User: A proline sits directly beside another in a surface loop of my target, the dUMP-forming dCTP deaminase from Bacillaceae. I have a 63-residue minibinder to set against it.

Target: MILSGETLKQSIHEERLVITPYKDDSIQPASVDLRLGENFLLVDDMSTPFLSIDEPASYHEMRVATGEIMTIPPQTFMLGTTLEQIRLPDDLTAFVEGRSSIGRLGVFIQNAGWIDPGFAGQITLELFNANRVPVQLEVGMRVCQLVIEQVDQVTNGYSGKYLFQEGATPSRVYMDDDRKEEKRK

Starting binder: DRKKVALNFLKQYYSGINSEDLEKVFDKVYEEFEKTSEDKSITAFYRFFFRNSSDALKKLLSQ

Backbone model:
């Protein structure tokens, strides 16, 4: 069951759900708006001839202050982050939904999975500019919304490889157990 | 102005380099791009810059 805006406000005031920073005007009827954060990662293509699912990639980090413009070059993938940190209790899950107005500019913003119960940290955003021209986004603008759902039964909380992440966090698929068994590198 | 937008991005990308020094490297590479590249698209310029500026920028970062 998706949490309504009133339930979201109550959950945040009770510290059952933590979103930092938070303002009540971020609350929508069935979601909470999240803003573009200050940290971005691009693959360093001068030192990275290809990406491998078995090895960590090398990234160049960029910081862009809130209120300033982040330019996404044409046909470029980068990782970003939300401005907000969140903490979910063990009985809530969440989904990141993009804004259609940004998607219609040919900029795709997503978090590829959902956010598991018990997650704590900033949310990594996957940004892709499909255009042949740069697109400019303002750091601190609303870029997505968090839809929060109650799970029907409490299970194990999140303890995966992205727990307590801060800033944009690269893929850690090389740490998966089935990948570790195949690697003798 | 696509040149200006590209320079602004590169100033943020190479935030550890003095802006005047970066601008000198940028202007040289932009001029070379316009003289030699068959593909004049802005996408081609971003690739050209990263491939043709690394030695000069490494020296500036080591200062």
């Amino acid at each position: 069951m998706i949490l309504s805006g009133e339930t979201l406000k109550q959950s945040i005031h009770e510290e059952r759900l933590v979103i930092t920073p938070y303002k009540d005007d971020s609350i929508q009827p069935a979601s909470v708006d999240l803003r573009l954060g200050e940290n971005f990662l691009l693959v360093d293509d001068m030192s990275t001839p290809f990406l491998s699912i078995d090895e960590p990639a090398s990234y160049h980090e960029m910081r862009v202050a809130t209120g300033e413009i982040m330019t996404i070059p044409p046909q470029t993938f980068m990782l970003g982050t939300t401005l907000e940190q969140i903490r979910l209790p063990d009985d809530l899950t969440a989904f990141v939904e993009g804004r259609s107005s940004i998607g219609r500019l040919g900029v795709f913003i997503q978090n590829a999975g959902w956010i598991d119960p018990g997650f704590a940290g900033q949310i990594t955003l996957e940004l892709f500019n499909a255009n042949r021209v740069p697109v400019q986004l303002e750091v601190g603008m609303r870029v997505c919304q968090l839809v929060i759902e109650q799970v029907d039964q409490v299970t194990n909380g999140y303890s995966g490889k992205y727990l307590f992440q801060e800033g944009a966090t690269p893929s850690r698929v090389y740490m998966d157990d089935d990948r570790k068994e195949e690697k003798r590198k | 102005d696509r040149k200006k937008v590209a320079l602004n991005f590169l100033k943020q990308y190479y935030s550890g380099i003095n802006s005047e020094d970066l601008e000198k490297v940028f202007d040289k590479v932009y001029e070379e791009f316009e003289k030699t590249s068959e593909d004049k698209s802005i996408t081609a310029f971003y690739r050209f810059f990263f491939r043709n500026s690394s030695d000069a920028l490494k020296k500036l970062l080591s200062q």

Expert: Every structure and outcome here is a computed prediction, and none has been tested at the bench. Each mutant is compared with the parent, the best design up to that point. The starting binder has no reliable placement on the target.

User: Then binder T43 and Y46, in helix 3, have no contacts to speak of. What do T43Y and Y46W do?

Expert: The mutant is favored by the calculation and becomes the parent. Y43 lies against target P74, Q75 and R132, and W46 against T71, P73, P74 and P134. Broad aromatic faces plausibly suit these proline rings, though the two mutations share the credit.

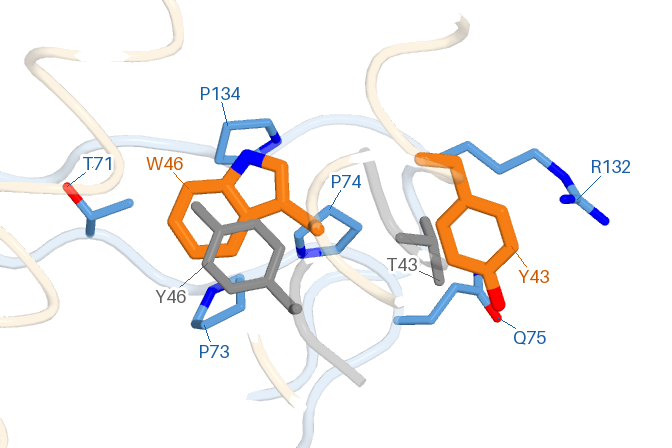
T43Y and Y46W near target P73, P74, R132 and P134, with old side chains gray, new ones orange and target residues blue. Here and below, any dashes link polar atoms that lie close in one sampled model; the discussion ignores those that don't recur across predictions.

User: Binder F9, in helix 1, touches target M62, T71 and P73, while I42 meets V133 and Y43 sits as you describe. How about F9I, I42F and Y43R?

Expert: This mutant ranks far lower and has no dependable pose. Removing the rings at 9 and 43 may strip away too much packing, but no single mutation can be blamed.

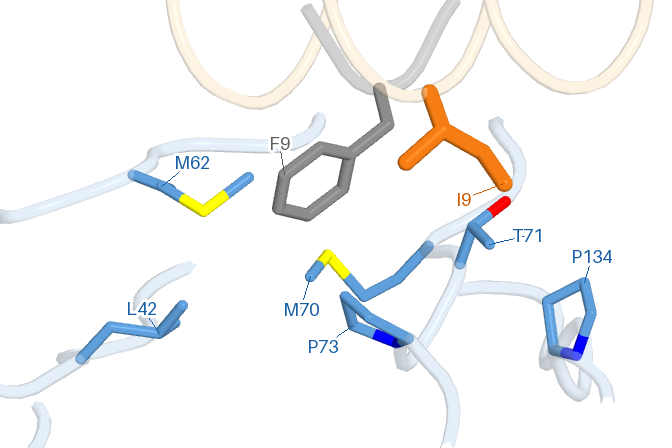
F9I laid onto the parent's pose, near target M62, T71 and P73.

User: Binder D1, at the start of the chain, has no lasting contact. What about D1S?

Expert: It is a better predicted binder and is kept. S1 makes no lasting contact either, so nothing local explains the gain. Elsewhere, binder N8 gains a hydrogen bond to target T71, W46 reaches V133 and F50 reaches P74, while F9 leaves M62, I42 leaves V133 and Y43 leaves P74.

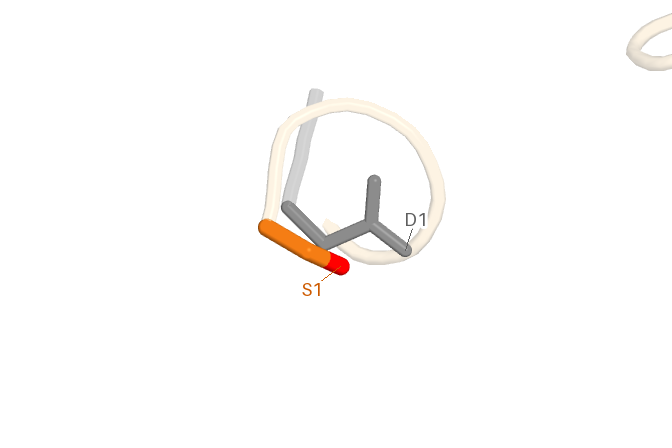
D1S, with no target residue close enough to draw.

User: Binder Q12, in helix 1, rests on target V64 and hydrogen-bonds to the I69 backbone. How does Q12S fare?

Expert: It is strongly disfavored by the calculation, and the binder no longer docks convincingly. Serine is probably too short to reach across to these target strands.

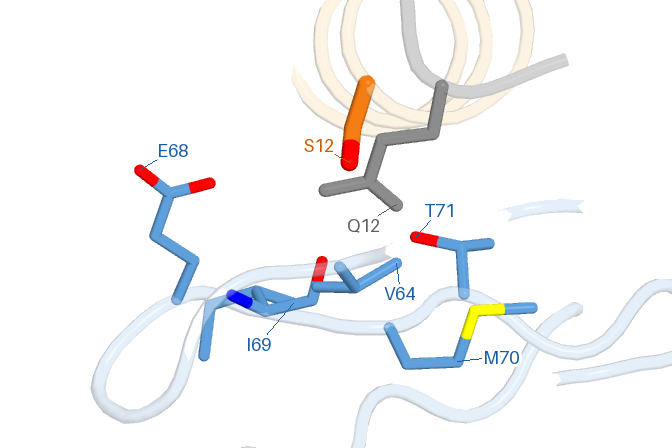
Q12S laid onto the parent's pose, near target V64, I69 and T71.

User: Binder N8 packs against target I69 and hydrogen-bonds to its backbone and to T71. Q12 is as before, and Y43 touches R132. What of N8I, Q12W and Y43W?

Expert: The result is a much poorer predicted binder, without a trustworthy pose. Isoleucine cannot make asparagine's side-chain hydrogen bonds, and either tryptophan might crowd its site. These effects cannot be separated.

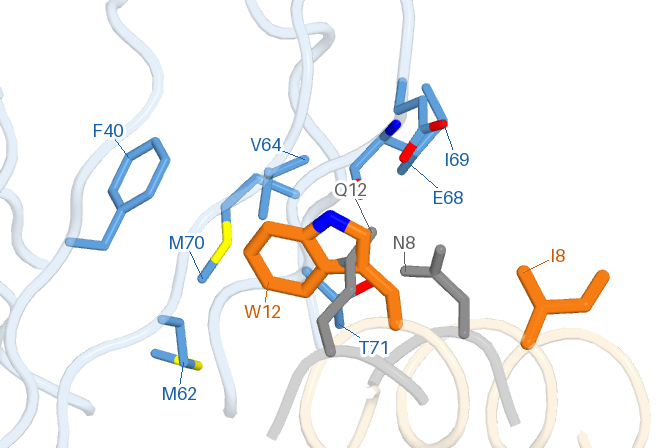
N8I and Q12W laid onto the parent's pose, near target V64, I69, M70 and T71.

User: In helix 3, binder W46 covers target V133 and P134, and F50 covers P73, P74 and P134. Suppose we make W46R and F50L?

Expert: The calculation strongly disfavors the pair, and no clear placement remains. Putting a flexible, charged arginine where tryptophan covered nonpolar residues is a plausible cause, although it is not tested alone.

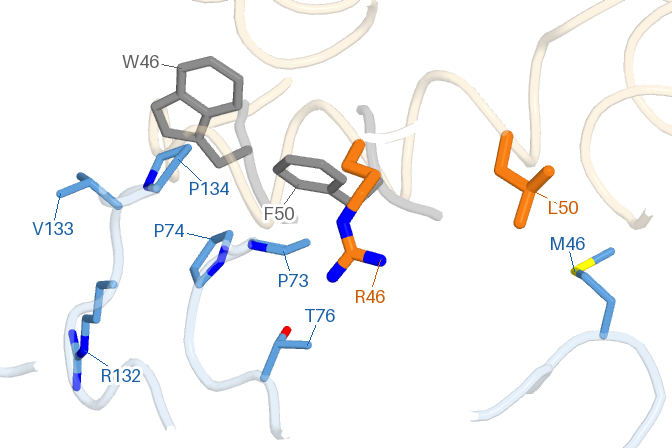
W46R and F50L laid onto the parent's pose, near target P73, P74, V133 and P134.

User: Binder F9 now lies on target T71 and P73. What happens with F9L by itself?

Expert: It ranks far lower and loses its defined pose. Leucine is also hydrophobic, so the position probably needs the size and flat face of a ring. That fits the earlier mutant containing F9I too.

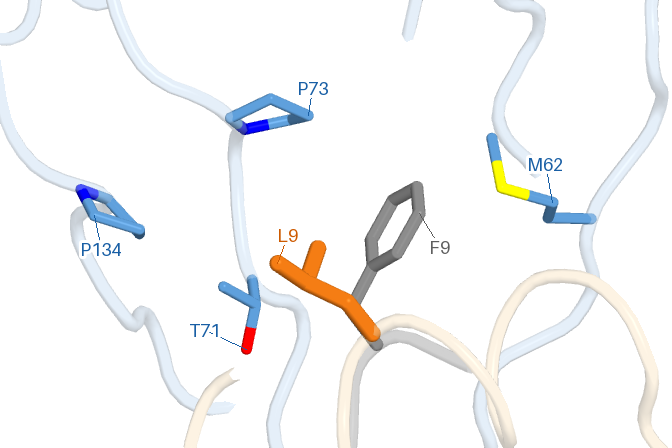
F9L near target M62, T71, P73 and P134.

User: Binder S15, in the loop after helix 1, has no regular partner, and I42 only grazes target V133. What about S15Q with I42Y?

Expert: This mutant ranks higher, and both mutations carry forward. Q15 hydrogen-bonds to the backbone of target R63, while Y42 still just brushes V133. Glutamine's longer reach to the strand is the likelier explanation, but it is not isolated.

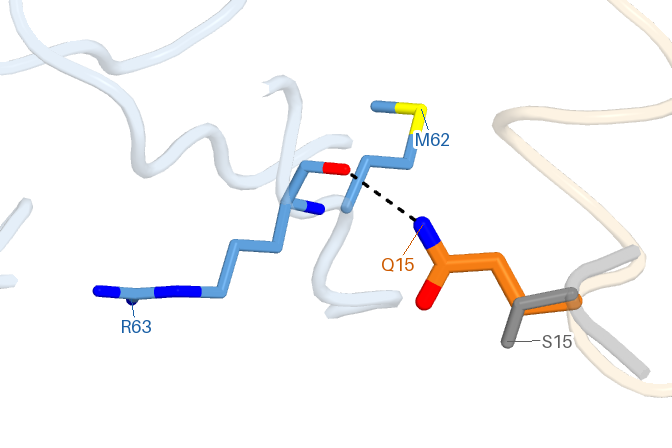
S15Q beside target M62 and R63.

User: Binder S53, in helix 3, makes no sustained contact. And S53K?

Expert: It is a far poorer predicted binder. K53 only skims target M46. Binder F9 gains M62, Y42 gains P134 and W46 gains P73, but N8 loses its hydrogen bond to the I69 backbone, Y43 loses R132 and W46 loses V133. The interface shifts, and the lysine's own contact does not explain why.

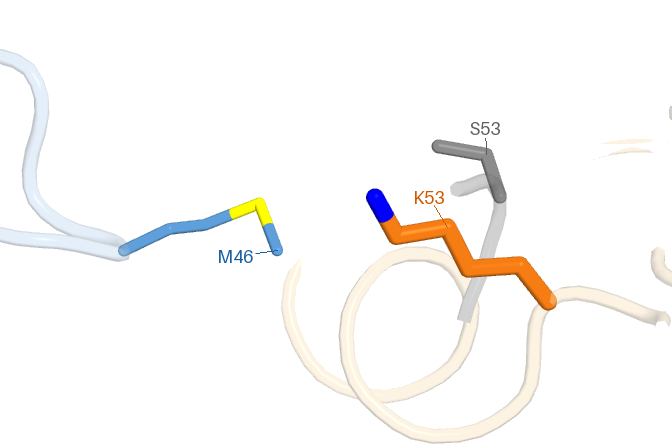
S53K near target M46, with the parent laid onto the mutant's pose.

User: Binder Q12 now touches target M62 and V64 and hydrogen-bonds to the T71 backbone. E34, in helix 2, has no stable contact, and F50 lies on P73, P74 and P134. What do Q12M, E34L and F50L give?

Expert: A mutant favored by the calculation, which takes over as parent. M12 nestles among target M62, V64, M70 and T71, L34 has no partner, and L50 keeps only P73. Binder Q15 now also packs against R63, and Y43 and W46 against P74, though W46 leaves V133.

Methionine's long, nonpolar chain may suit that greasy patch well enough to outweigh the lost hydrogen bond. F50L is tolerated here, which points toward W46R as the earlier problem.

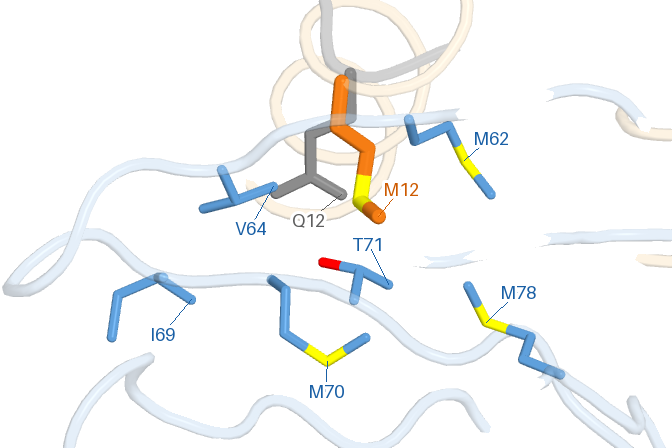
Q12M among target M62, V64, M70 and T71.

User: With binder M12 in that patch, Y43 on target P74, Q75 and R132, and L50 on P73, how do M12Q, Y43L and L50R do?

Expert: Together they rank much lower. Q12 bonds to the T71 backbone and touches V64 and M70, but not M62. L43 only brushes P74 and Q75, and R50 meets M46 and forms a salt bridge with target D45. Binder Y42 gains P74 and P134, while N8 loses I69 and W46 loses P74. The new polar contacts apparently do not repay the lost packing.

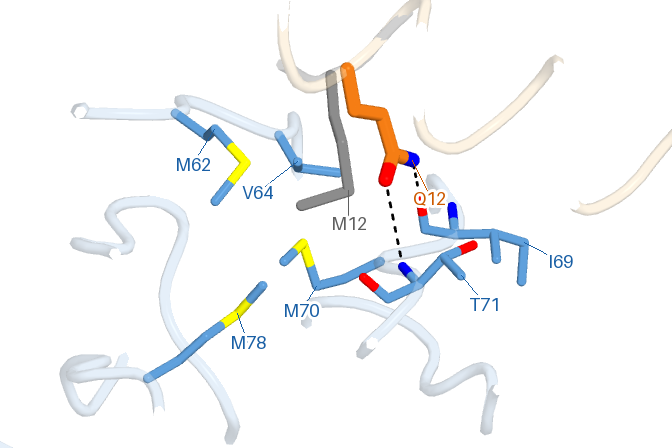
M12Q near target M62, V64, M70 and T71.

User: Binder Y13, in helix 1, lies against target L42, H60 and M62, with a backbone hydrogen bond to H60. L50 still touches P73. What about Y13M and L50P?

Expert: The mutant is disfavored by the calculation. M13 keeps H60 and M62 but loses L42 and the hydrogen bond, and P50 makes no lasting contact. Proline may also distort helix 3, so either mutation could be responsible.

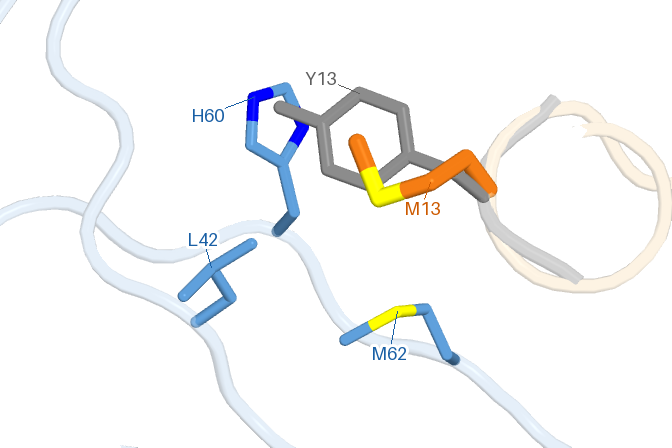
Y13M near target L42, H60 and M62.

User: Binder K28 and E32, in helix 2, and F49, in helix 3, have no consistent target contacts. What comes of K28V, E32D and F49L?

Expert: This is a better predicted binder, and all three are kept. None of the new residues holds a contact, so the interface offers no explanation. An effect on the binder's own fold is possible.

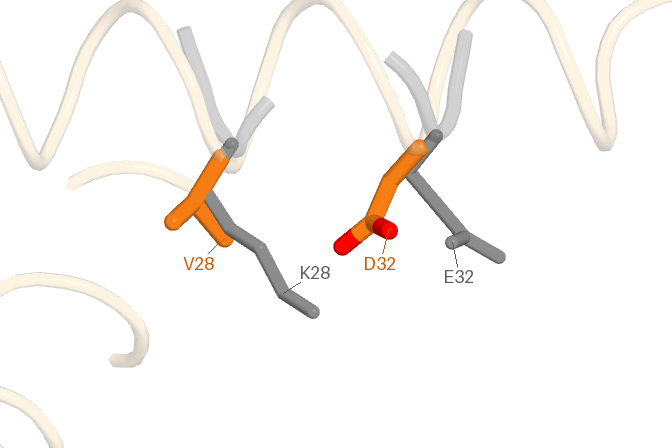
K28V and E32D, with no target residue close enough to draw.

User: Binder D55, in helix 3, also lacks a steady partner. And D55E?

Expert: It ranks about level with the parent, which stays. E55 keeps the same charge and finds no partner either, so little seems to change.

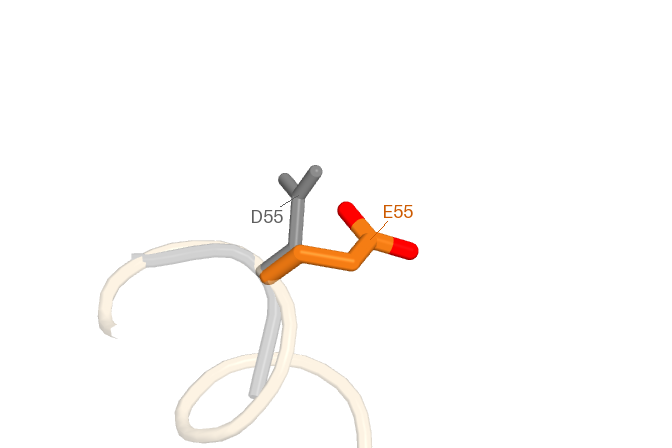
D55E, with no target residue within drawing range.

User: Binder N8 hydrogen-bonds to the backbones of target I69 and T71. F9 lies on T71 and P73, and Y43 on P74, Q75 and R132. What about N8L, F9Y and Y43E?

Expert: The combination ranks lower. L8 only grazes T71 and Q136, while Y9 keeps the phenylalanine's contacts. E43 forms a salt bridge with R132 but gives up P74 and Q75. The lost hydrogen bonds at 8 and the lost ring at 43 are both plausible costs.

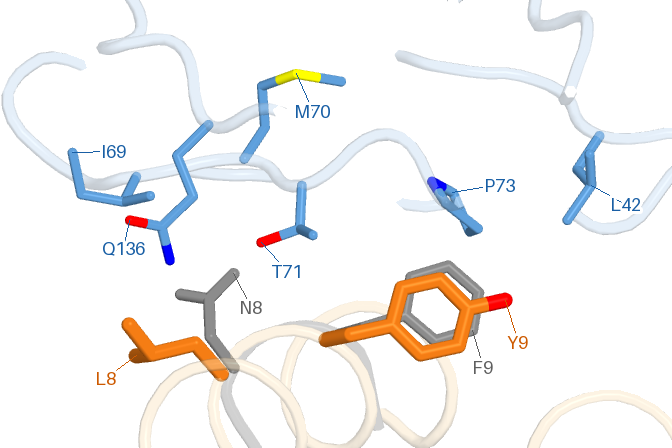
N8L and F9Y near target I69, T71, P73 and Q136.

User: Binder S53, S54 and L60, all in helix 3, have no persistent contacts. How do S53K, S54H and L60V fare?

Expert: The calculation favors them, and this mutant becomes the parent. H54 settles against target M46, while K53 and V60 have no steady partners. Histidine may usefully extend the interface, though the credit is shared. S53K alone was strongly disfavored in an earlier parent, so its effect seems to depend on context.

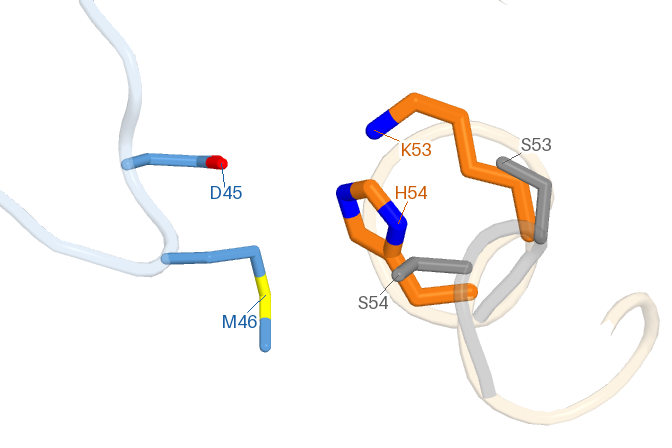
S53K and S54H near target D45 and M46.

User: Binder N8 still bonds to target I69 and T71. Y13 touches L42 and H60, with its backbone bond to H60. What do N8P and Y13H do?

Expert: They make a much poorer predicted binder. P8 merely brushes T71 and Q136, H13 keeps its H60 contacts but loses L42, and binder V5 comes off Q136. Proline removes the asparagine's hydrogen bonds and may disturb helix 1, although the smaller ring at 13 could contribute.

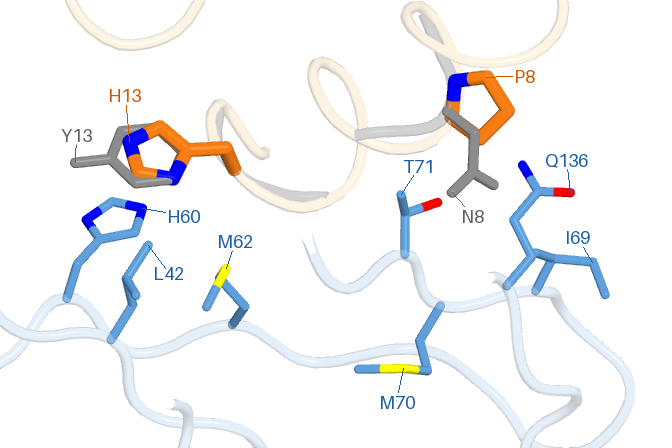
N8P and Y13H near target L42, H60, I69 and T71.

User: Which design comes out best overall?

Expert: The parent that gained S53K, S54H and L60V. It also carries D1S, Q12M, S15Q, K28V, E32D, E34L, I42Y, T43Y, Y46W, F49L and F50L. It ranks far higher than the start, and its interface is predicted with confidence.

Final binder: SRKKVALNFLKMYYQGINSEDLEKVFDVVYEDFLKTSEDKSYYAFWRFLLRNKHDALKKVLSQ

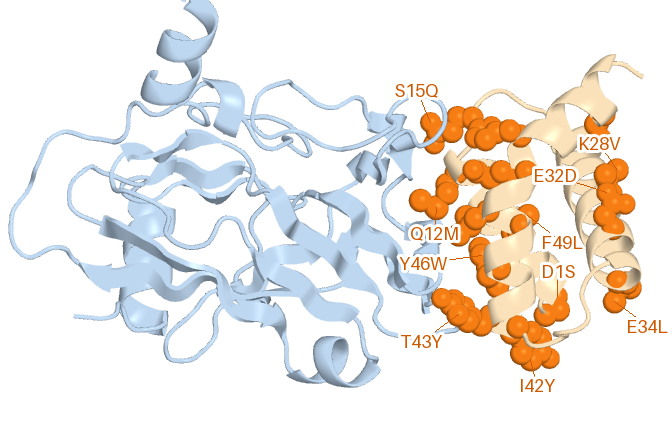
The final complex, with the target pale blue, the binder pale orange and side chains that differ from the start as orange spheres.

User: So what does this target want from a binder?

Expert: Along the target's strands, the predictions favor helix 1 offering an asparagine at 8 to hydrogen-bond with I69 and T71, a long nonpolar methionine at 12 for M62, V64 and M70, and a tyrosine at 13 for L42 and H60. In the following loop, glutamine at 15 reaches the R63 backbone.

Around the target's prolines they favor aromatic rings: binder F9 on P73, Y43 across P74, Q75 and R132, and W46 on P73, P74 and P134. Binder V5 on P134 and Q136, L50 on P73 and H54 on M46 complete the interface.

The clearest things to avoid are leucine at 9 and serine at 12, each strongly disfavored alone. From combined mutants, and so less certainly, the predictions also argue against nonpolar residues at 8, prolines within the contacting helices, and trading packing at 43, 46 or 50 for charge, even when a salt bridge forms.